The target was the beta-lactamase repressor from Eubacteriales.

Target sequence: MKKIPKSELLVMNFIWDKGIDKIPAREVANYMENSHGWTKGTTGKVLSRLSDKGFLEFEKDGRNTIYTIKVKHEEYLKFETKDFLELIHKNSIHSFISSLGCENEMSDDDIKELEQWLKKMK

Starting minibinder sequence: NFLSAKELNEIIIEILEILLIKAIRYYNRAEREGDKSKESIRLKKRAAKVIDELSELIEARKALLQ

Co-folded model of the target and the binder:
């Protein structure tokens, strides 16, 4: 499973919130236009990328394009959480975690380390 | 002890918010007490970028929980 960027997550959050397995492409496009000002073309491209990544499956129902959910919200959340915790562990960010219980201020070196950690989160 | 993915993400968000607060405090201290050296100016700019990136990461993590 791959991490998805914010634009793709916005679409998936809407689809997951519907609580149904299938959604017409038009319904997604209407929501994204009203909520975020996206064109139908923009929404179509994001839906295509989600299908390419295996999050959705494309099908035709007459003139309509229908998407089926292939990755459930809980499945993605578990994946993202595991991936994030692994990055915390590998990057030894636990020194920052230890400082959370103290009133210590960030040093120059702490800022530099946090910057490097954030670069690895991309 | 078993935590759900939602509960783990809530903890992650809390940790990131504490890091953000500390980064903002660093920036504000550097603004008040920093000298005009190239190193001080560069570190303050790096802290500002860290603040922006932490804010974006927190928002992205919160979006996972919608």
């Amino acid at each position: 499973m791959k991490k998805i960027p914010k634009s793709e997550l916005l679409v998936m959050n809407f689809i997951w919130d519907k609580g149904i397995d299938k959604i017409p492409a038009r319904e997604v496009a209407n929501y994204m236009e009203n909520s975020h000002g996206w064109t139908k073309g923009t929404t179509g491209k994001v839906l295509s990328r989600l299908s390419d990544k295996g999050f959705l499956e494309f099908e035709k129902d007459g003139r309509n394009t229908i998407y089926t959910i292939k990755v459930k919200h809980e499945e993605y959340l578990k994946f993202e959480t595991k991936d994030f915790l692994e990055l915390i562990h590998k990057n030894s960010i636990h020194s920052f975690i230890s400082s959370l219980g103290c009133e210590n201020e960030m040093s120059d070196d702490d800022i530099k380390e946090l910057e490097q950690w954030l670069k690895k989160m991309k | 002890n078993f935590l759900s993915a939602k509960e783990l993400n809530e903890i992650i968000i809390e940790i990131l918010e504490i890091l953000l607060i500390k980064a903002i405090r660093y920036y504000n201290r550097a603004e008040r007490e920093g000298d005009k050296s190239k190193e001080s100016i560069r570190l303050k700019k790096r802290a500002a970028k860290v603040i922006d990136e932490l804010s974006e990461l927190i928002e992205a993590r919160k979006a996972l929980l919608q």

All structures and binding outcomes described here were computed, and none was measured.

## Step 1: positions 26 and 29

The binder was mutated from Y to Q at position 26 and from R to L at position 29, both in helix 1. Y26 had rested against target M106, S107, D108 and I111, hydrogen bonding to D108, while R29 had formed a salt bridge with target E105 and a hydrogen bond to the M106 backbone. Predicted binding dropped sharply, and the starting design remained the parent. No reliable pose emerged. Losing the ring, the charge or both probably loosened the hold on this target loop.

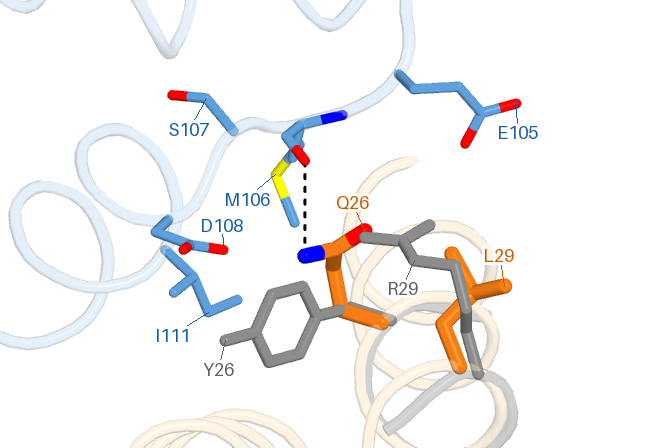
Binder Y to Q at position 26 and R to L at position 29 near target E105, M106 and D108, with old side chains gray, new ones orange and target residues blue. Throughout, dashed lines are the polar contacts of just the one model drawn; the discussion ignores those that don't recur across predictions.

## Step 2: positions 5 and 22

A to G at position 5 was paired with K to M at position 22. In helix 1, A5 had touched target L77 and K78, and K22 had lain against target L100 and M106 while hydrogen bonding to the N104 backbone. The pair left a far weaker predicted binder and was discarded. The variant could not be placed with confidence. Methionine cannot donate lysine's hydrogen bond and glycine tends to destabilize helices, so either could have contributed.

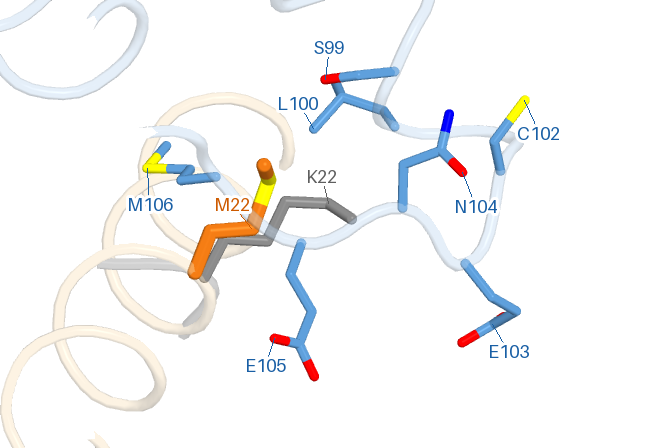
Binder K to M at position 22, overlaid on the parent's pose near target L100, N104 and M106.

## Step 3: positions 5 and 22

The same contacts were altered by A to Y at position 5 and K to H at position 22. These substitutions greatly reduced predicted affinity, and the parent stood. The pose was again uncertain. Both variants lacked a long, charged side chain to reach the target backbone, suggesting a role for binder K22, although position 5 had changed each time.

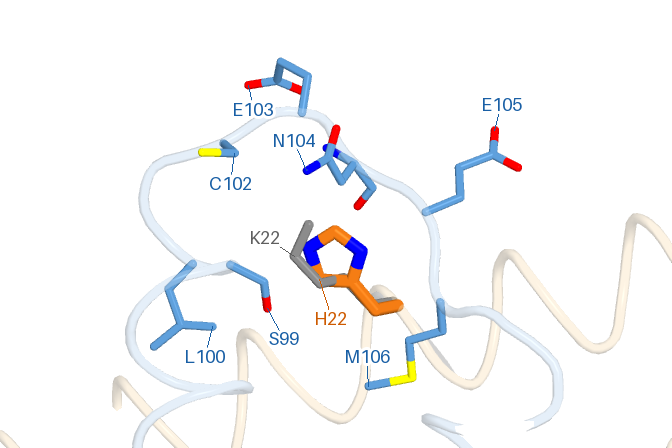
Binder K to H at position 22, overlaid on the parent's pose near target L100, N104 and M106.

## Step 4: positions 25 and 46

R to L at position 25 accompanied R to L at position 46. Binder R25 had no lasting target contact, whereas R46, in helix 2, had formed a salt bridge with target E115 close to K112. Modelled binding fell steeply, and neither mutation was kept. No dependable pose was obtained. The lost salt bridge was a plausible cause, as was replacing two charges with exposed hydrophobic groups.

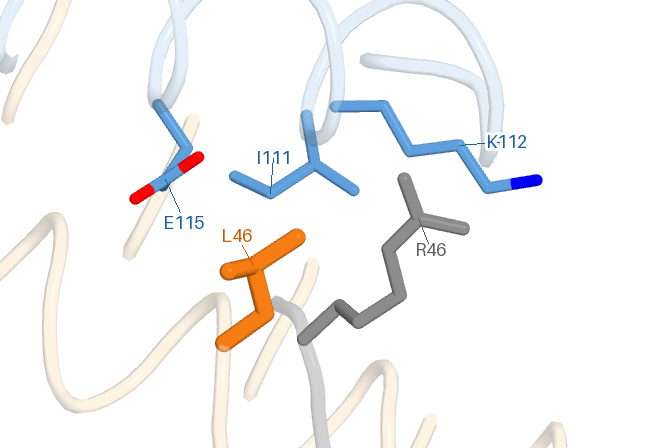
Binder R to L at position 46 beside target I111, K112 and E115.

## Step 5: positions 6 and 19

Helix 1 received K to M at position 6 and L to D at position 19. Binder K6 had only grazed target L77, while L19 had nestled among target F96, L100 and M106. The result was a much weaker binder in the prediction and was set aside. Its placement was unresolved, but the cost of burying a carboxylate in a hydrophobic patch offered the likeliest explanation.

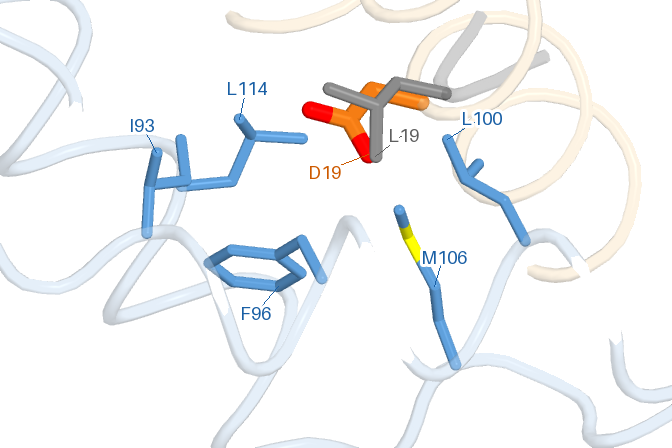
Binder L to D at position 19, overlaid on the parent's pose near target F96, L100 and M106.

## Step 6: positions 26 and 57

Y to F at position 26 was combined with L to M at position 57. Binder Y26 had hydrogen bonded to target D108, and L57, in helix 2, had contacted target F84 and W117. The substitutions reduced computed affinity and were not retained. F26 preserved the ring's packing without the hydrogen bond, and M57 shifted to target L118 and M121. Either change could have accounted for the decline.

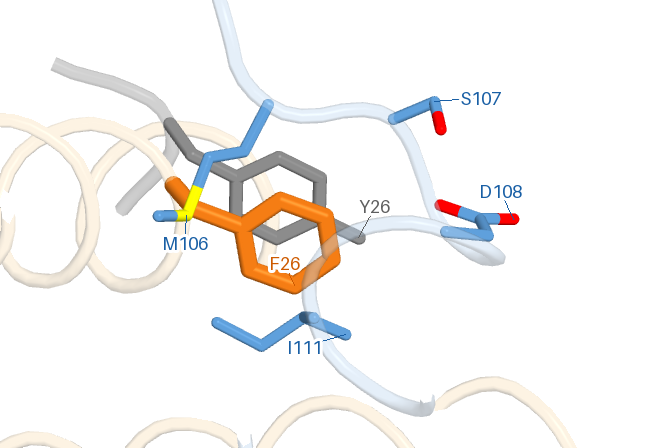
Binder Y to F at position 26 beside target M106, S107, D108 and I111.

## Step 7: positions 43 and 63

Helix 2 received L to Q at position 43 and A to Y at position 63. L43 had leaned on target D108 and K112, and the A63 backbone had hydrogen bonded to target N13. Predicted binding dropped, leaving the parent unchanged. Q43 still touched target K112 and bonded to the D108 backbone, while Y63 added packing against target K6 and L10. These contacts did not explain the loss.

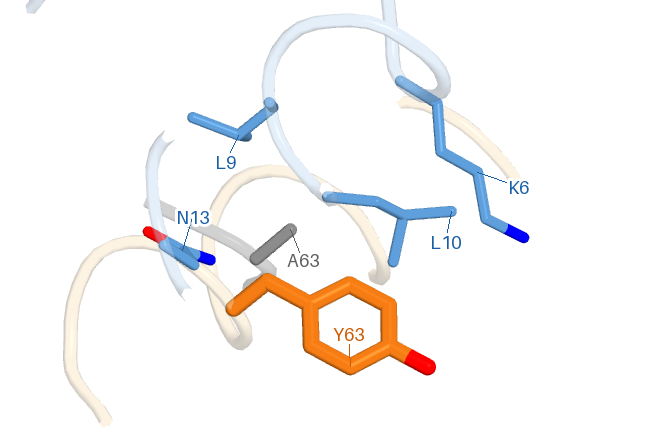
Binder A to Y at position 63 beside target K6, L9, L10 and N13.

## Step 8: positions 39 and 57

E to W at position 39 came with L to F at position 57. Binder E39 had formed a salt bridge with target K112, and L57 had met target F84 and W117. The mutations left a weaker predicted binder, which was dropped. W39 found no stable partner, and F57 kept target F84 but exchanged W117 for M121. The missing charge pair or a poorer fit of the ring may have been responsible.

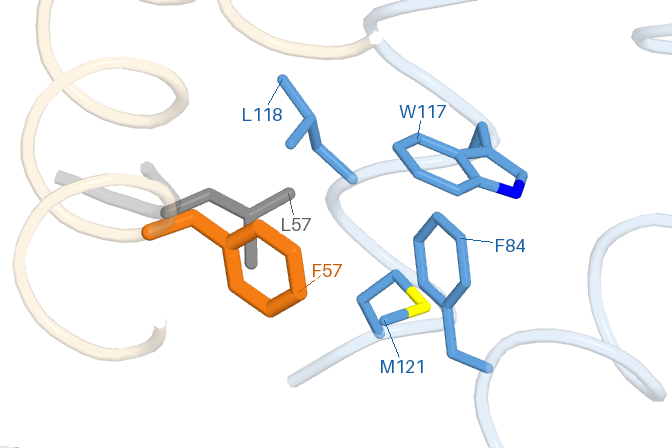
Binder L to F at position 57 among target F84, W117, L118 and M121.

## Step 9: positions 5 and 57

A to K at position 5 was tried with L to M at position 57, replacing residues that had touched target L77 and K78, and F84 and W117, respectively. The substitutions lowered expected affinity, so the parent was retained. Binder K5 merely brushed target L77, and M57 again moved to L118 and M121. Both variants carrying M57 had now fared worse, which cast suspicion on it without isolating it.

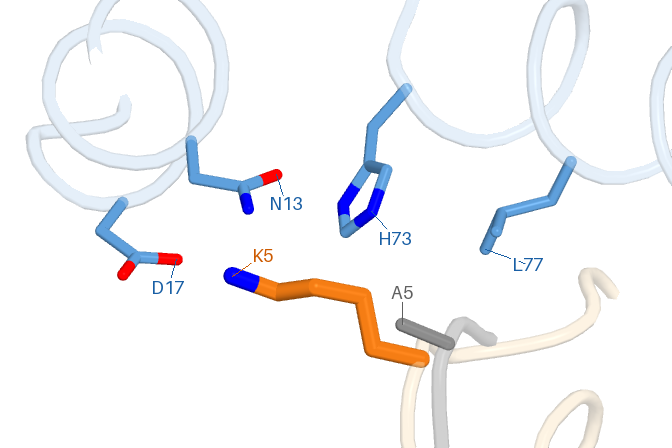
Binder A to K at position 5 near target H73 and L77, with the parent overlaid on the new pose.

## Step 10: positions 9 and 14

In helix 1, N to I at position 9 was joined by E to K at position 14. N9 had hydrogen bonded to target T81, while E14 had no persistent contact. Computed binding declined, and the pair was rejected. The pose was too uncertain to interpret. Isoleucine's side chain could not have kept the hydrogen bond, but the charge reversal might also have mattered.

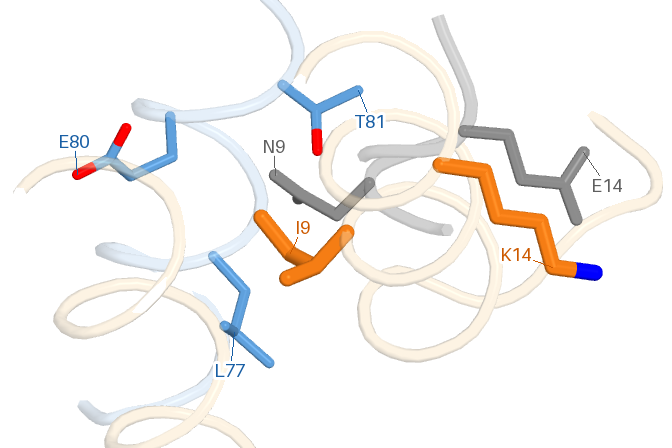
Binder N to I at position 9 and E to K at position 14, with target L77, E80 and T81.

## Step 11: positions 43 and 60

L to K at position 43 was paired with A to M at position 60. Binder L43 had lain against target D108 and K112, and A60 had scarcely reached target L9. The mutations produced a stronger predicted binder, which became the parent. K43 formed a salt bridge with target D108, and M60 settled against target K6 and L9, although the bridge from binder E39 to target K112 was lost. Charge pairing and fuller packing, toward opposite ends of helix 2, could each have helped.

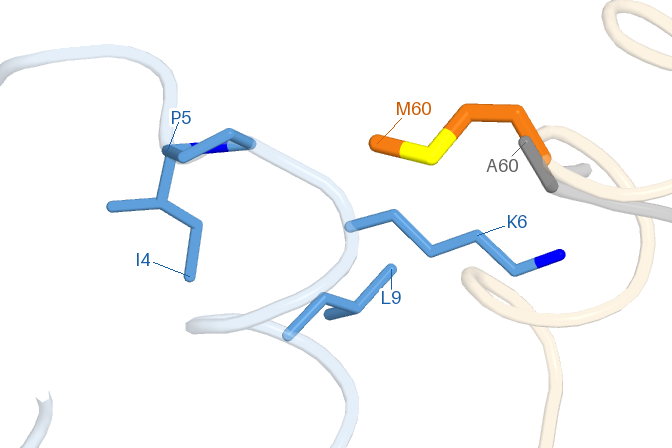
Binder A to M at position 60 beside target I4, P5, K6 and L9.

## Step 12: positions 16 and 54

L to W at position 16, in helix 1, accompanied L to I at position 54, in helix 2. L16 had contacted target W117, and L54 target L114 and L118. The substitutions reduced modelled affinity and were discarded. I54 kept the same partners, while W16 reached target F84, L114, L118 and M121. Contacts disappeared elsewhere, including binder L57 with target W117 and binder M60 with target L9, suggesting that the bulky indole disturbed the wider fit.

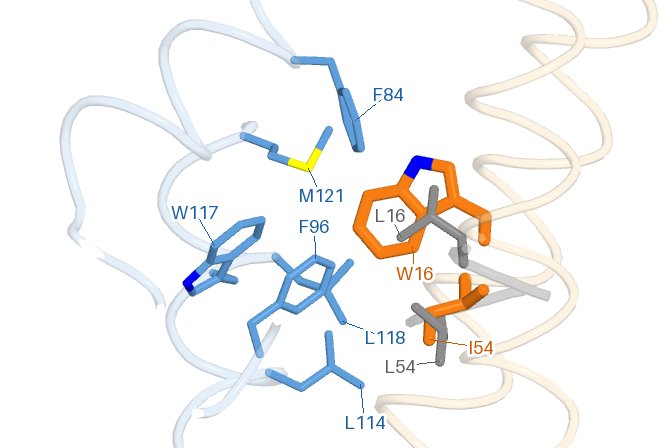
Binder L to W at position 16 and L to I at position 54 near target F84, L114, W117 and L118.

## Step 13: positions 5 and 53

A to S at position 5 was combined with E to L at position 53. In this parent, A5 had touched target L77, K78 and T81, and E53, in helix 2, had formed a salt bridge with target K122. Predicted binding stayed about level, and the parent was kept. S5 preserved alanine's contacts, and L53 lay against target L118 and K122. Hydrophobic packing may have offset the lost salt bridge.

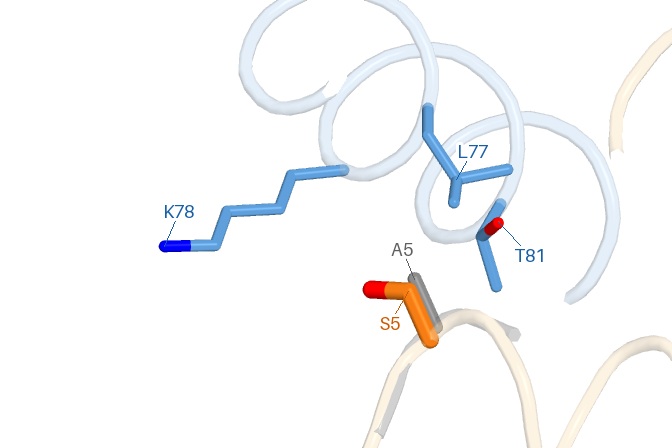
Binder A to S at position 5 beside target L77, K78 and T81.

## Step 14: positions 49 and 61

Helix 2 received K to R at position 49 and R to K at position 61. K49 had sat near the similarly charged target K119, while R61 had paired with target E80 and rested on F84. The exchange made a stronger binder in the prediction and was carried forward. R49 formed a salt bridge with target E115, and K61 retained both of arginine's partners. Trading repulsion for attraction was a plausible benefit, although the mutations were not tested separately.

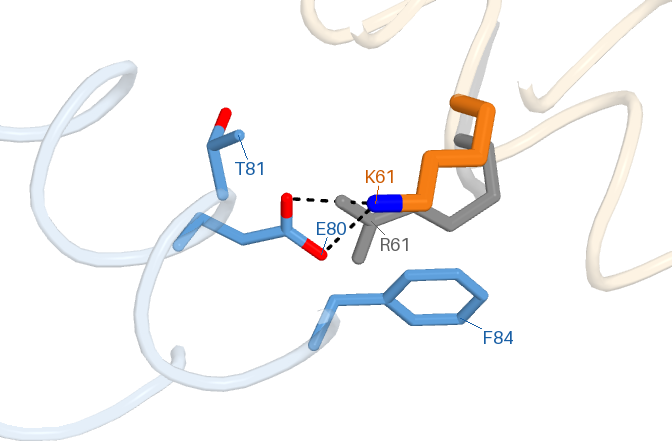
Binder R to K at position 61 beside target E80, T81 and F84.

## Step 15: positions 5 and 63

A to P at position 5 came with A to L at position 63. Binder A5 had contacted target L77 and K78, and A63 had offered only a backbone hydrogen bond to target N13. The substitutions enhanced predicted affinity, giving a new parent. Binder P5 additionally touched target T81, while L63 kept the backbone bond and covered target K6, L9 and L10. Proline is often tolerated near the start of a helix, and leucine suited this largely nonpolar patch, so either may have contributed.

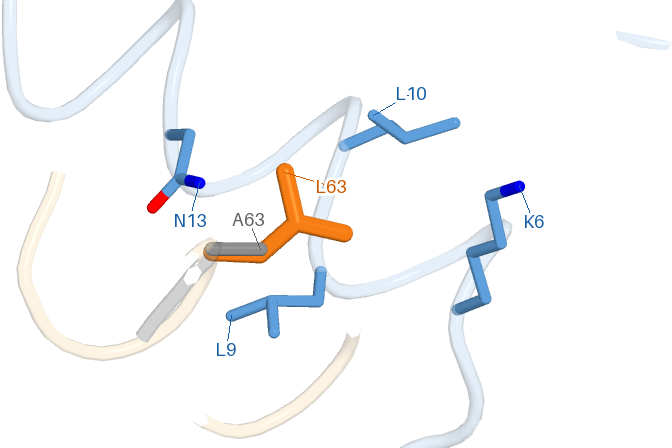
Binder A to L at position 63 beside target K6, L9, L10 and N13.

## Step 16: positions 50 and 53

V to T at position 50 was paired with E to L at position 53. Binder V50 had packed against target I111, L114 and E115, and E53 had touched target L118 and paired with K122. Modelled binding dropped, and the parent stood. T50 lost the E115 contact, while L53 met L118 and K122 without a salt bridge. Because L53 had been tolerated in step 13, a hydroxyl in a hydrophobic site was the likelier cause, though the parent had changed since then.

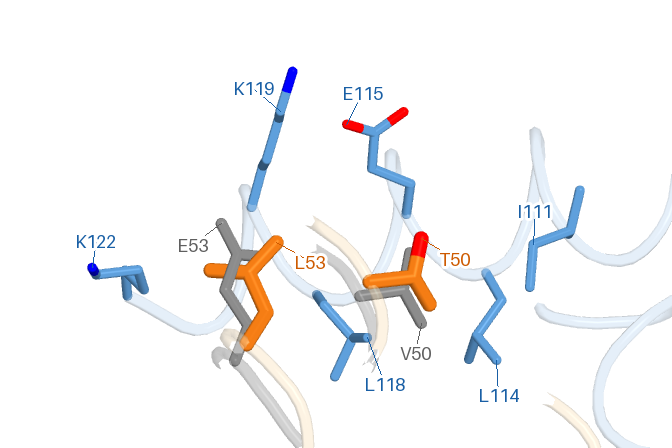
Binder V to T at position 50 and E to L at position 53 near target I111, L114, L118 and K122.

## Step 17: positions 49 and 60

R to Y at position 49 accompanied M to Y at position 60. Binder R49 had paired with target E115, and M60 had rested on target P5, K6 and L9. The mutations left a binder predicted to be about equally good, and they were not adopted. Y49 lay against target E115 and K119. Y60 added target K3 and E80 and hydrogen bonded to Y76 and the I4 backbone. These gains may have balanced the lost salt bridge.

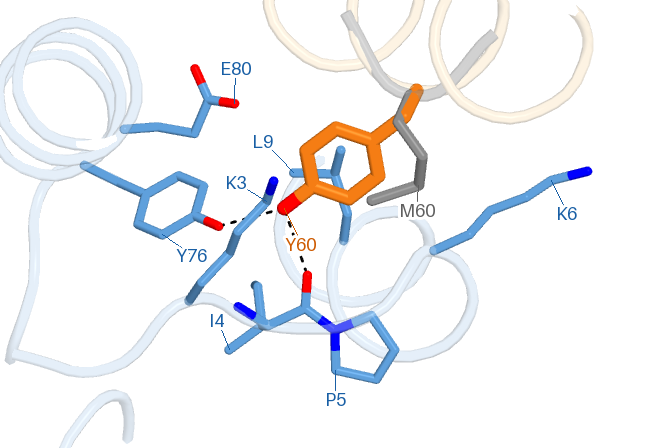
Binder M to Y at position 60 among target K3, I4, P5, K6, L9, Y76 and E80.

## The resulting design

The best design arose in step 15 and was predicted to bind far better than the start. It carried A to P at position 5, L to K at position 43, K to R at position 49, A to M at position 60, R to K at position 61 and A to L at position 63.

Final sequence: NFLSPKELNEIIIEILEILLIKAIRYYNRAEREGDKSKESIRKKKRAARVIDELSELIEMKKLLLQ

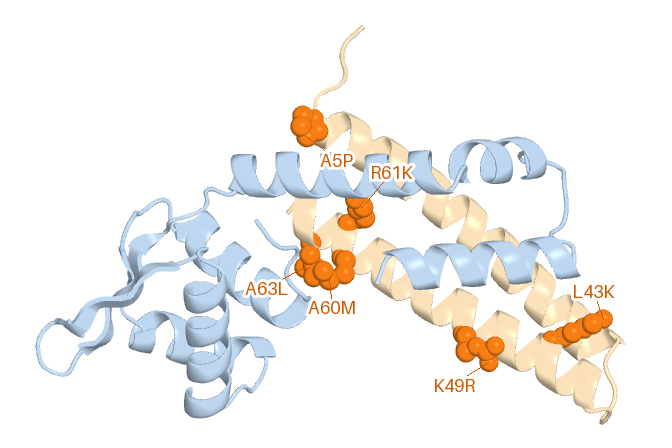
The final complex, with the target pale blue, the binder pale orange and side chains that differ from the start as orange spheres.

Because mutations came in pairs, preferences at single positions remained inferences. The predictions favored a hydrophobic center of medium-sized aliphatic side chains at binder positions 12, 15, 16, 19, 50, 54 and 57, facing target F84, I97, I111, L114, W117 and L118. Methionine at 60 and leucine at 63 extended this surface to target K6 and L9, while compact residues such as proline, alanine or serine suited position 5.

Around that center, the predictions favored positive side chains at binder positions 29, 43, 46, 49 and 61, opposite target E105, D108, E115 and E80, together with hydrogen bonds from binder N9, K22 and Y26. They disfavored variants that removed those hydrogen bonds or the charges at 29 and 46, put polar groups at 19 or 50, or replaced leucine with tryptophan at 16 or with methionine or phenylalanine at 57.